# Reading a nanobody interface with acyl carrier protein

Target, an acyl carrier protein from Cognatishimia (possibly just one domain): MTDNTSSVATWPEDLEPEKLDQIIAIIAKEGMVDIESVTPGATLESLSIASVDVVSILMAVEEDLGIYVPIDNELAAAKNLSEFIAKIASQGDGESDAGSPAAI

Starting nanobody (VHH): EVQLQASGGGLVQAGGSLRLSCAASGSVRSIIYAAWYRQSPGKERELVAKSFREKTTYADSVKGRFTISNDAAKNTVDLQMNSLKPEDTAVYYCNAFILLDTPIPDPAEAVWGQGTQVTVSS

This is the structural model for those sequences.
Amino acid sequence: MTDNTSSVATWPEDLEPEKLDQIIAIIAKEGMVDIESVTPGATLESLSIASVDVVSILMAVEEDLGIYVPIDNELAAAKNLSEFIAKIASQGDGESDAGSPAAI
Amino acid sequence: EVQLQASGGGLVQAGGSLRLSCAASGSVRSIIYAAWYRQSPGKERELVAKSFREKTTYADSVKGRFTISNDAAKNTVDLQMNSLKPEDTAVYYCNAFILLDTPIPDPAEAVWGQGTQVTVSS
């Protein structure tokens, strides 16, 4: 389970719990892994989530939550799922929950 | 390691057509995701079209007029722009998430191309 250096990883504290749960569910669904294995210390590599599935996760996040997350190298290099979700949440700023014109 | 080169811009009269092409070169195994953006002077860069697998998405302002397409054999992503309007005048940029052809398992990199100018005259 502990593929990274830190002894204990935790989810981002600034993120709304409902939104966090939705993103966790999307990761499990699009990554085709058990939701129990989607933990803060897990990694995309440890869960065998391919780069294609990362794109699928981001597309589902945009569709379901209205958060457009551009794909960049910092996101692809997230150390664990806690950092991954934090980067997704930082894009969302909370403004586009409903029918956003940027939902392309 | 990898590069994107955008081309195909130019000057065209309103109602005309242009085809932009974005070519990936270097250690490219495949293009996972591709997008075209544009930026007019004094405005923020905006998404025009994006492509992932069989899904394509377009900005409302270009829907029905622009078509994004991938060519896996050539490692290119094209933007066919029809019924051009003066409002489409901008520098167009391509962006891609590319699976690299290297021995590292599942190596991928996000890359931006240089802009190509599209000018639509009335």

The site combines helical target residues S51, V52, V55, S56, M59, E62, N73 and A76 with loop residues including A50, Y68, I71 and D72. Binder residues I32 and Y33 (CDR1), F52 (CDR2) and F97 (CDR3) surround target V55, while binder Y37, K50, R53, D106 and A110 make polar contacts.

Every structure and binding outcome here is computed, not measured. Numbering runs sequentially along each chain rather than following an antibody scheme. Mutations are always in the binder, and each candidate is built from and compared with the working design, the best so far.

## The patch around target V55

Y33R/Y58N/F97L is predicted to impair binding severely. Originally, binder Y33 touches target V55 and I71, and binder F97 touches those plus S51 and A76. Binder Y58, in CDR2, has no steady contact. The candidate cannot be placed reliably on the target. Trading two rings for a charge and a smaller side chain plausibly disrupts a greasy patch, though no single mutation can be blamed.

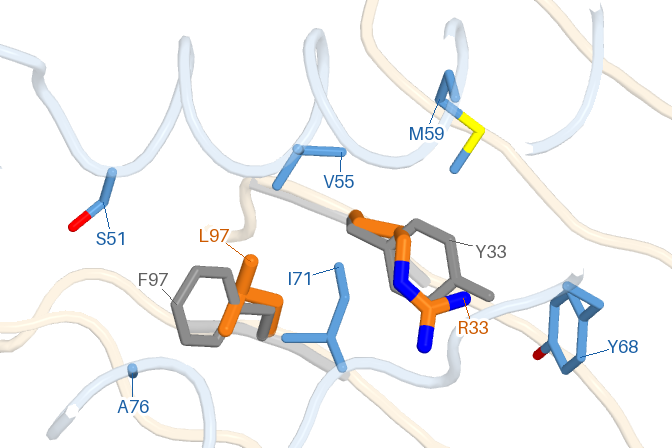
Y33R and F97L overlaid on the earlier pose near target V55 and I71, with old side chains gray, new ones orange and target residues blue. Throughout, dashed lines are the polar contacts of just the one model drawn; a bond that most other predictions lack is treated as absent in the text.

With I32V/A59K/F97I, predicted affinity decreases. Binder I32 lies against target V52 and V55, whereas valine only grazes V52. Isoleucine at 97 keeps only V55 of the phenylalanine's partners, and CDR2 position 59 has no steady contact either way. Both interface mutations stay hydrophobic, so lost reach is a likely explanation.

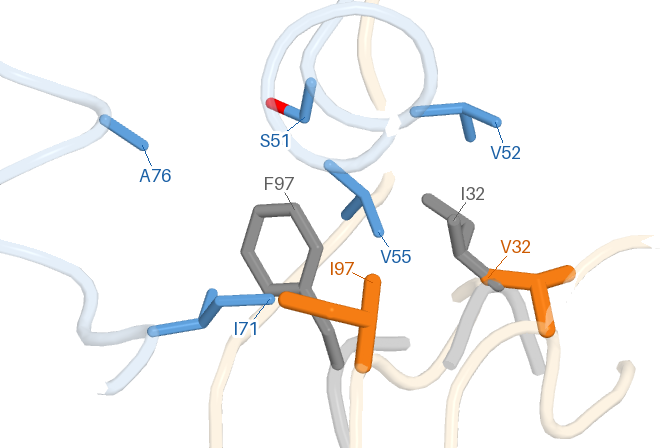
F97I and I32V with target S51, V52, V55, I71 and A76.

## The polar rim

For K50Y/D106Q/A110N, the predicted effect is strongly negative. Binder K50 (CDR2) normally rests against target M59 and forms a salt bridge with E62. In CDR3, D106 touches target A50 and hydrogen-bonds to S51, including its backbone, while A110 touches target D72 and makes a backbone hydrogen bond to N73. No dependable pose emerges. Tyrosine cannot form that salt bridge, but all three anchors change at once, so their contributions cannot be separated.

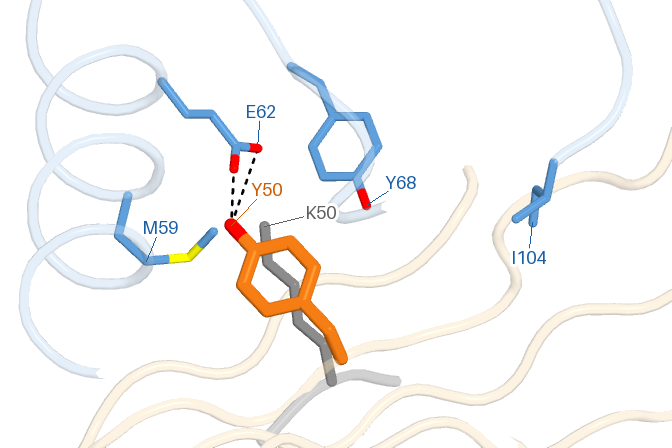
K50Y with target M59, E62 and Y68.

Predicted binding is sharply reduced by Y58L/A110K, and the docking becomes uncertain. Binder Y58 has no contact to lose, which puts suspicion on A110. Lysine might seem a good partner for target D72, but a long side chain may not fit where the backbone comes close enough to bond with N73.

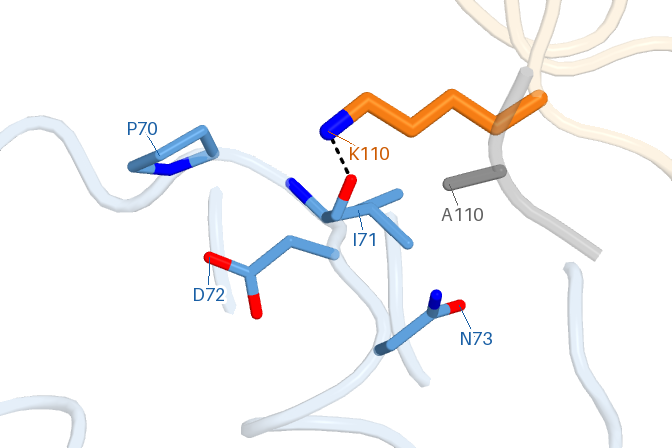
A110K with target P70, I71, D72 and N73.

## CDR2 and neighboring CDR1

F52M is predicted to impair binding. Binder F52 spans target V52, V55, S56 and M59, and with methionine the complex has no trustworthy arrangement. Because this is a single mutation, the loss belongs to position 52. A flat, rigid ring probably covers this helix face better than a flexible chain, even a hydrophobic one.

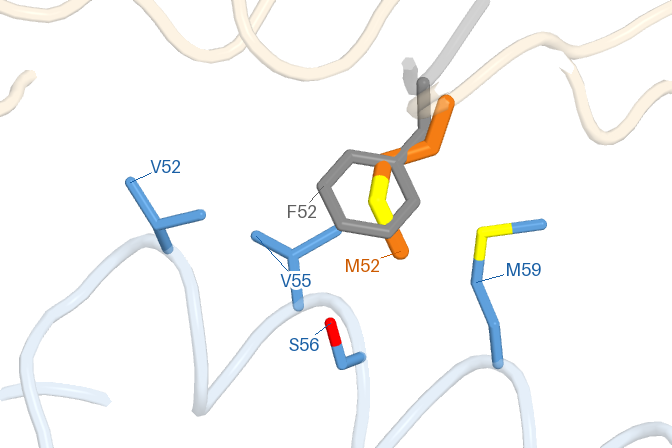
F52M with target V52, V55, S56 and M59.

Predicted affinity decreases steeply with Y33R/T57G/A59N, again without a reliable pose. Binder T57 and A59, both in CDR2, have no steady contacts, so the obvious suspect is arginine replacing the ring beside target V55 and I71. Burying a charge there would be costly, although glycine could also loosen CDR2.

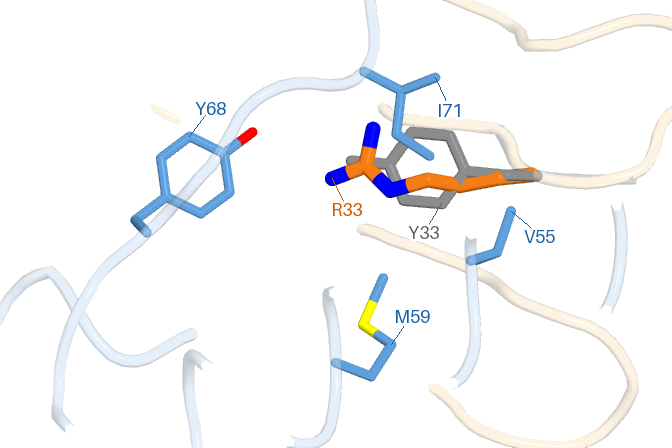
Y33R overlaid on the earlier pose near target V55, M59, Y68 and I71.

Y58F leaves predicted binding essentially unchanged. Neither ring holds a steady contact with the target, so the hydroxyl appears dispensable. The mutation is not carried forward.

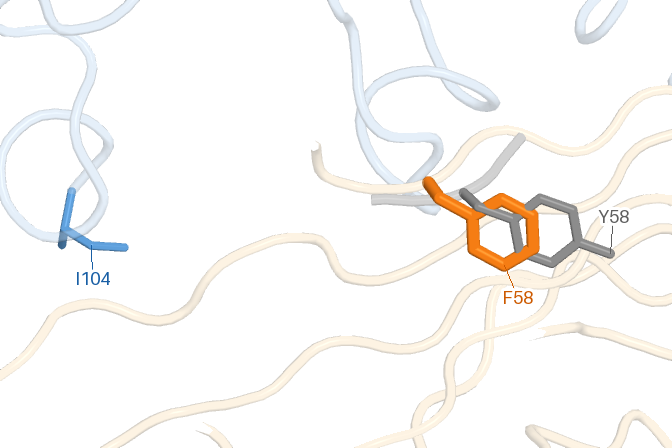
Y58F with target I104.

The predicted effect of I32E/K50P is heavily negative, and the model cannot settle on a placement. Glutamate brings a charge to the spot beside target V52 and V55. Proline gives up the lysine that pairs with target E62 and may distort the binder's strand. Either could be enough.

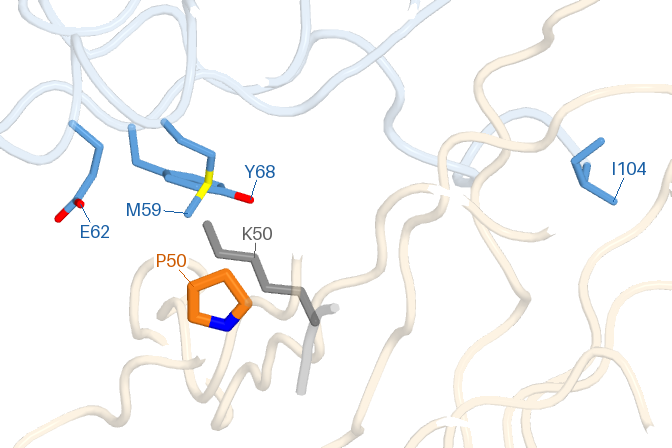
K50P with target M59, E62 and Y68.

## CDR3 and the helix carrying target S51

With D106W, predicted binding is reduced. Aspartate's contacts with target A50 and S51 give way to an unresolved pose. A short carboxylate is well suited to accepting hydrogen bonds from a serine and from exposed backbone at the start of a helix. Tryptophan is far bulkier and cannot play that role.

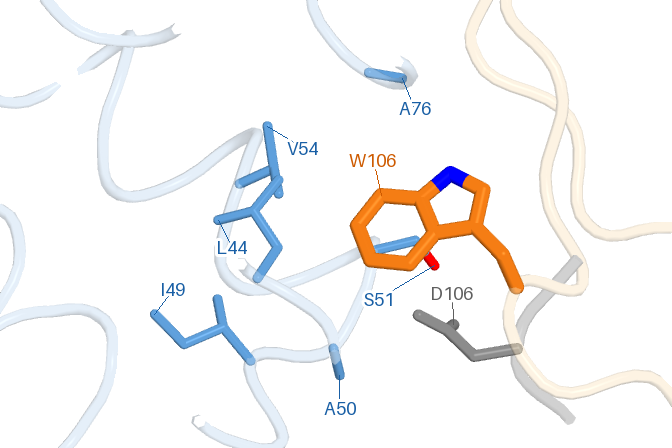
D106W with target I49, A50, S51 and V54.

R53L/F97H is predicted to impair binding, and its orientation on the target is unclear. Leucine cannot reproduce the hydrogen bond from binder R53 to target S56. Histidine keeps a ring at 97, but a smaller, more polar one that may suit target V55 and I71 poorly. How the loss divides between them is unknown.

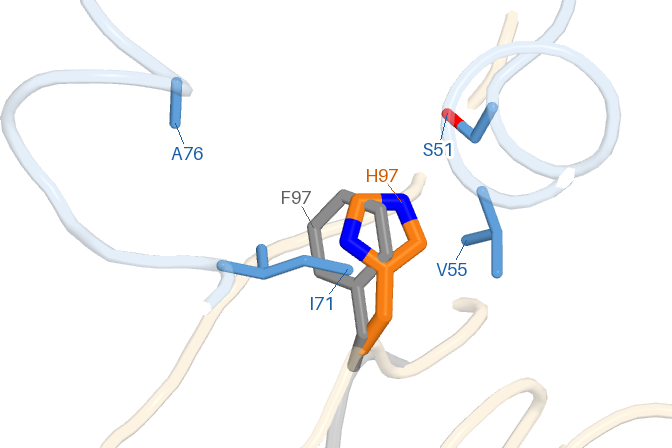
F97H with target S51, V55, I71 and A76.

Predicted affinity decreases with I32L/D106E. Leucine touches target S51 instead of V52 and V55. Glutamate still touches target A50 and bonds with S51, including its backbone, but the hydrogen-bond pattern shifts. These are conservative swaps, which suggests that shape or length matters at one or both positions.

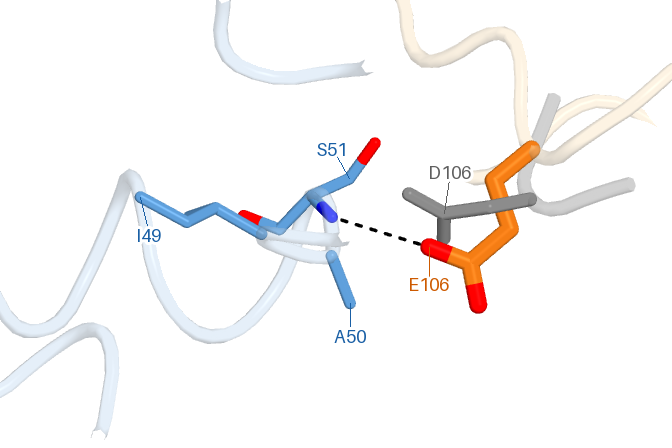
D106E with target I49, A50 and S51.

For R53K/T57N/F97Y, the predicted effect is positive. Lysine only brushes target V52 and S56, without arginine's hydrogen bond, and position 57 still has no steady contact. Tyrosine keeps target S51, V55 and I71 but loses A76, while binder I32 picks up S51. Preserving a six-membered ring at 97 may be why that swap is tolerated, but the contacts do not reveal which mutation helps. All three enter the working design.

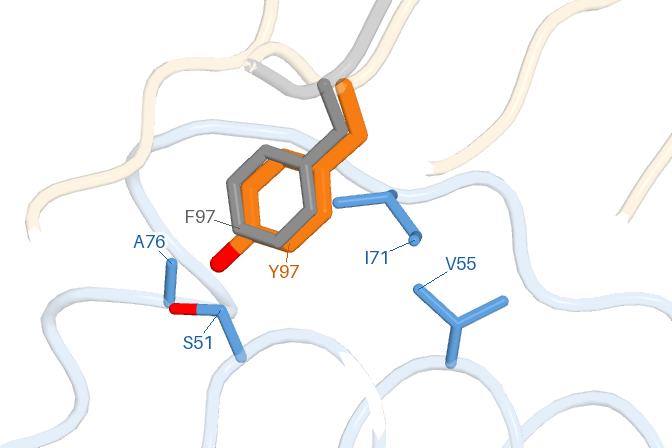
F97Y with target S51, V55, I71 and A76.

## Surface positions in CDR2 and CDR3

T56R is predicted to improve binding and is carried forward. Neither threonine nor arginine at this CDR2 position steadily touches the target, so contacts do not explain the gain. The target is acidic, and long-range attraction is one untested possibility.

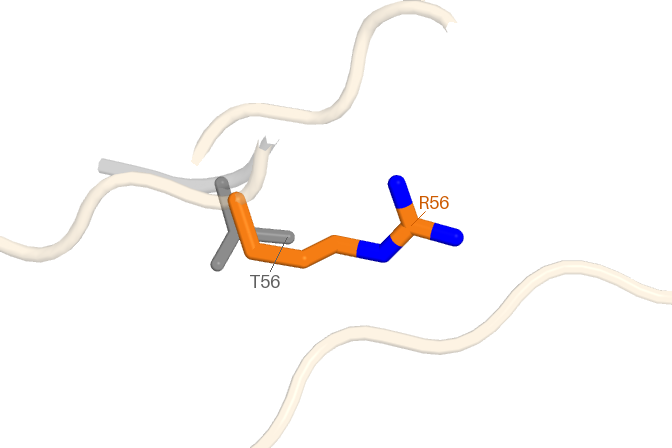
T56R, with no target residue close enough to draw.

Predicted affinity increases with Y58S/I104E, and both mutations join the working design. Neither binder position, 58 in CDR2 or 104 in CDR3, has a steady target contact before or after. Making exposed residues more polar could affect the loops indirectly, but the cause remains unclear. The added negative charge also cautions against a simple rule that more positive is better.

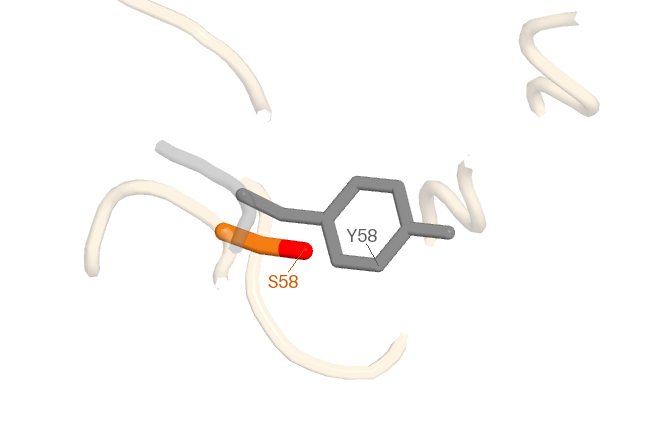
Y58S, with no target residue close enough to draw.

## The helix face from target S51 to M59

Y33F/F52Q/K53I is predicted to impair binding greatly. Phenylalanine at 33 keeps target V55 and I71 and adds M59. Glutamine at 52 keeps V55 and M59 and hydrogen-bonds to S56, but loses V52. Isoleucine at 53 just grazes V52, dropping lysine's light touch on S56. Losing the ring at 52 is a plausible cause, consistent with F52M, though the other mutations may contribute. The new contacts evidently do not compensate.

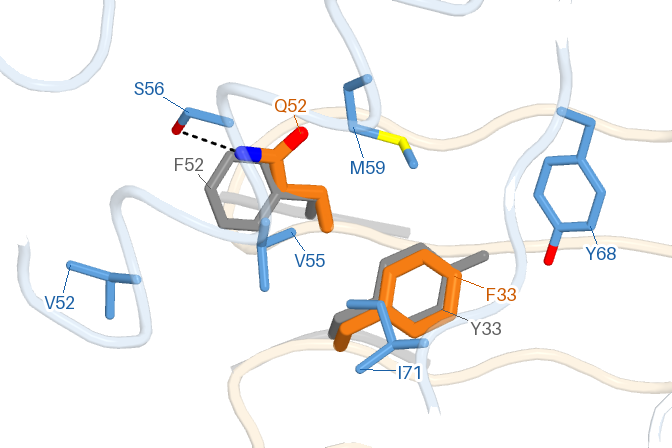
Y33F and F52Q with target V52, V55, S56, M59, Y68 and I71.

With A108V, predicted binding is much reduced. In CDR3, alanine only skims target S51, whereas valine presses against it. Binder K55 gains a salt bridge with target E63, but binder D106 loses its contact with target A50. The extra bulk may nudge the loop and disturb how D106 sits. The working design keeps alanine.

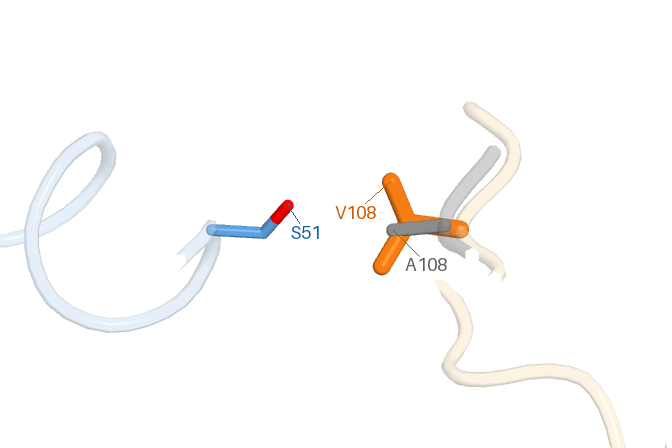
A108V with target S51.

## What the target wants from a binder

The best design carries R53K/T56R/T57N/Y58S/F97Y/I104E. Its predicted binding is greatly improved over the start, although the modelled interface is only moderately confident.

Its sequence is: EVQLQASGGGLVQAGGSLRLSCAASGSVRSIIYAAWYRQSPGKERELVAKSFKEKRNSADSVKGRFTISNDAAKNTVDLQMNSLKPEDTAVYYCNAYILLDTPEPDPAEAVWGQGTQVTVSS

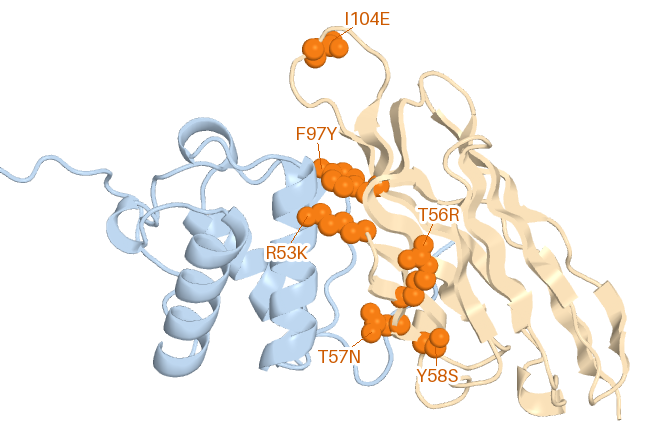
The final complex, with the target pale blue, the binder pale orange and side chains that differ from the start shown as orange spheres.

The predictions favor a well-fitted hydrophobic cluster around target V55. That means binder I32 reaching target V52 and V55, Y33 covering V55 and I71, F52 lying along the helix from V52 to M59, and tyrosine or phenylalanine at 97 spanning S51, V55 and I71. The case for F52 is the cleanest, since the other positions change only in combinations.

Around that cluster, they favor binder K50 pairing with target E62, a short acidic D106 bonding with target S51, and small alanines at 108 and 110, the latter where the backbone meets target N73. In the final model, framework residue L47 also lies against target Y68. Binder positions 56, 57, 58 and 104 lack steady contacts and accept polar or charged residues in the favored combinations, for reasons the structures leave open.

The predictions argue against putting charges into the hydrophobic patch, replacing its rings with smaller or flexible side chains, and adding bulk at binder 106, 108 or 110. An extra hydrogen bond or salt bridge is no guarantee of higher predicted affinity when the existing fit is disturbed.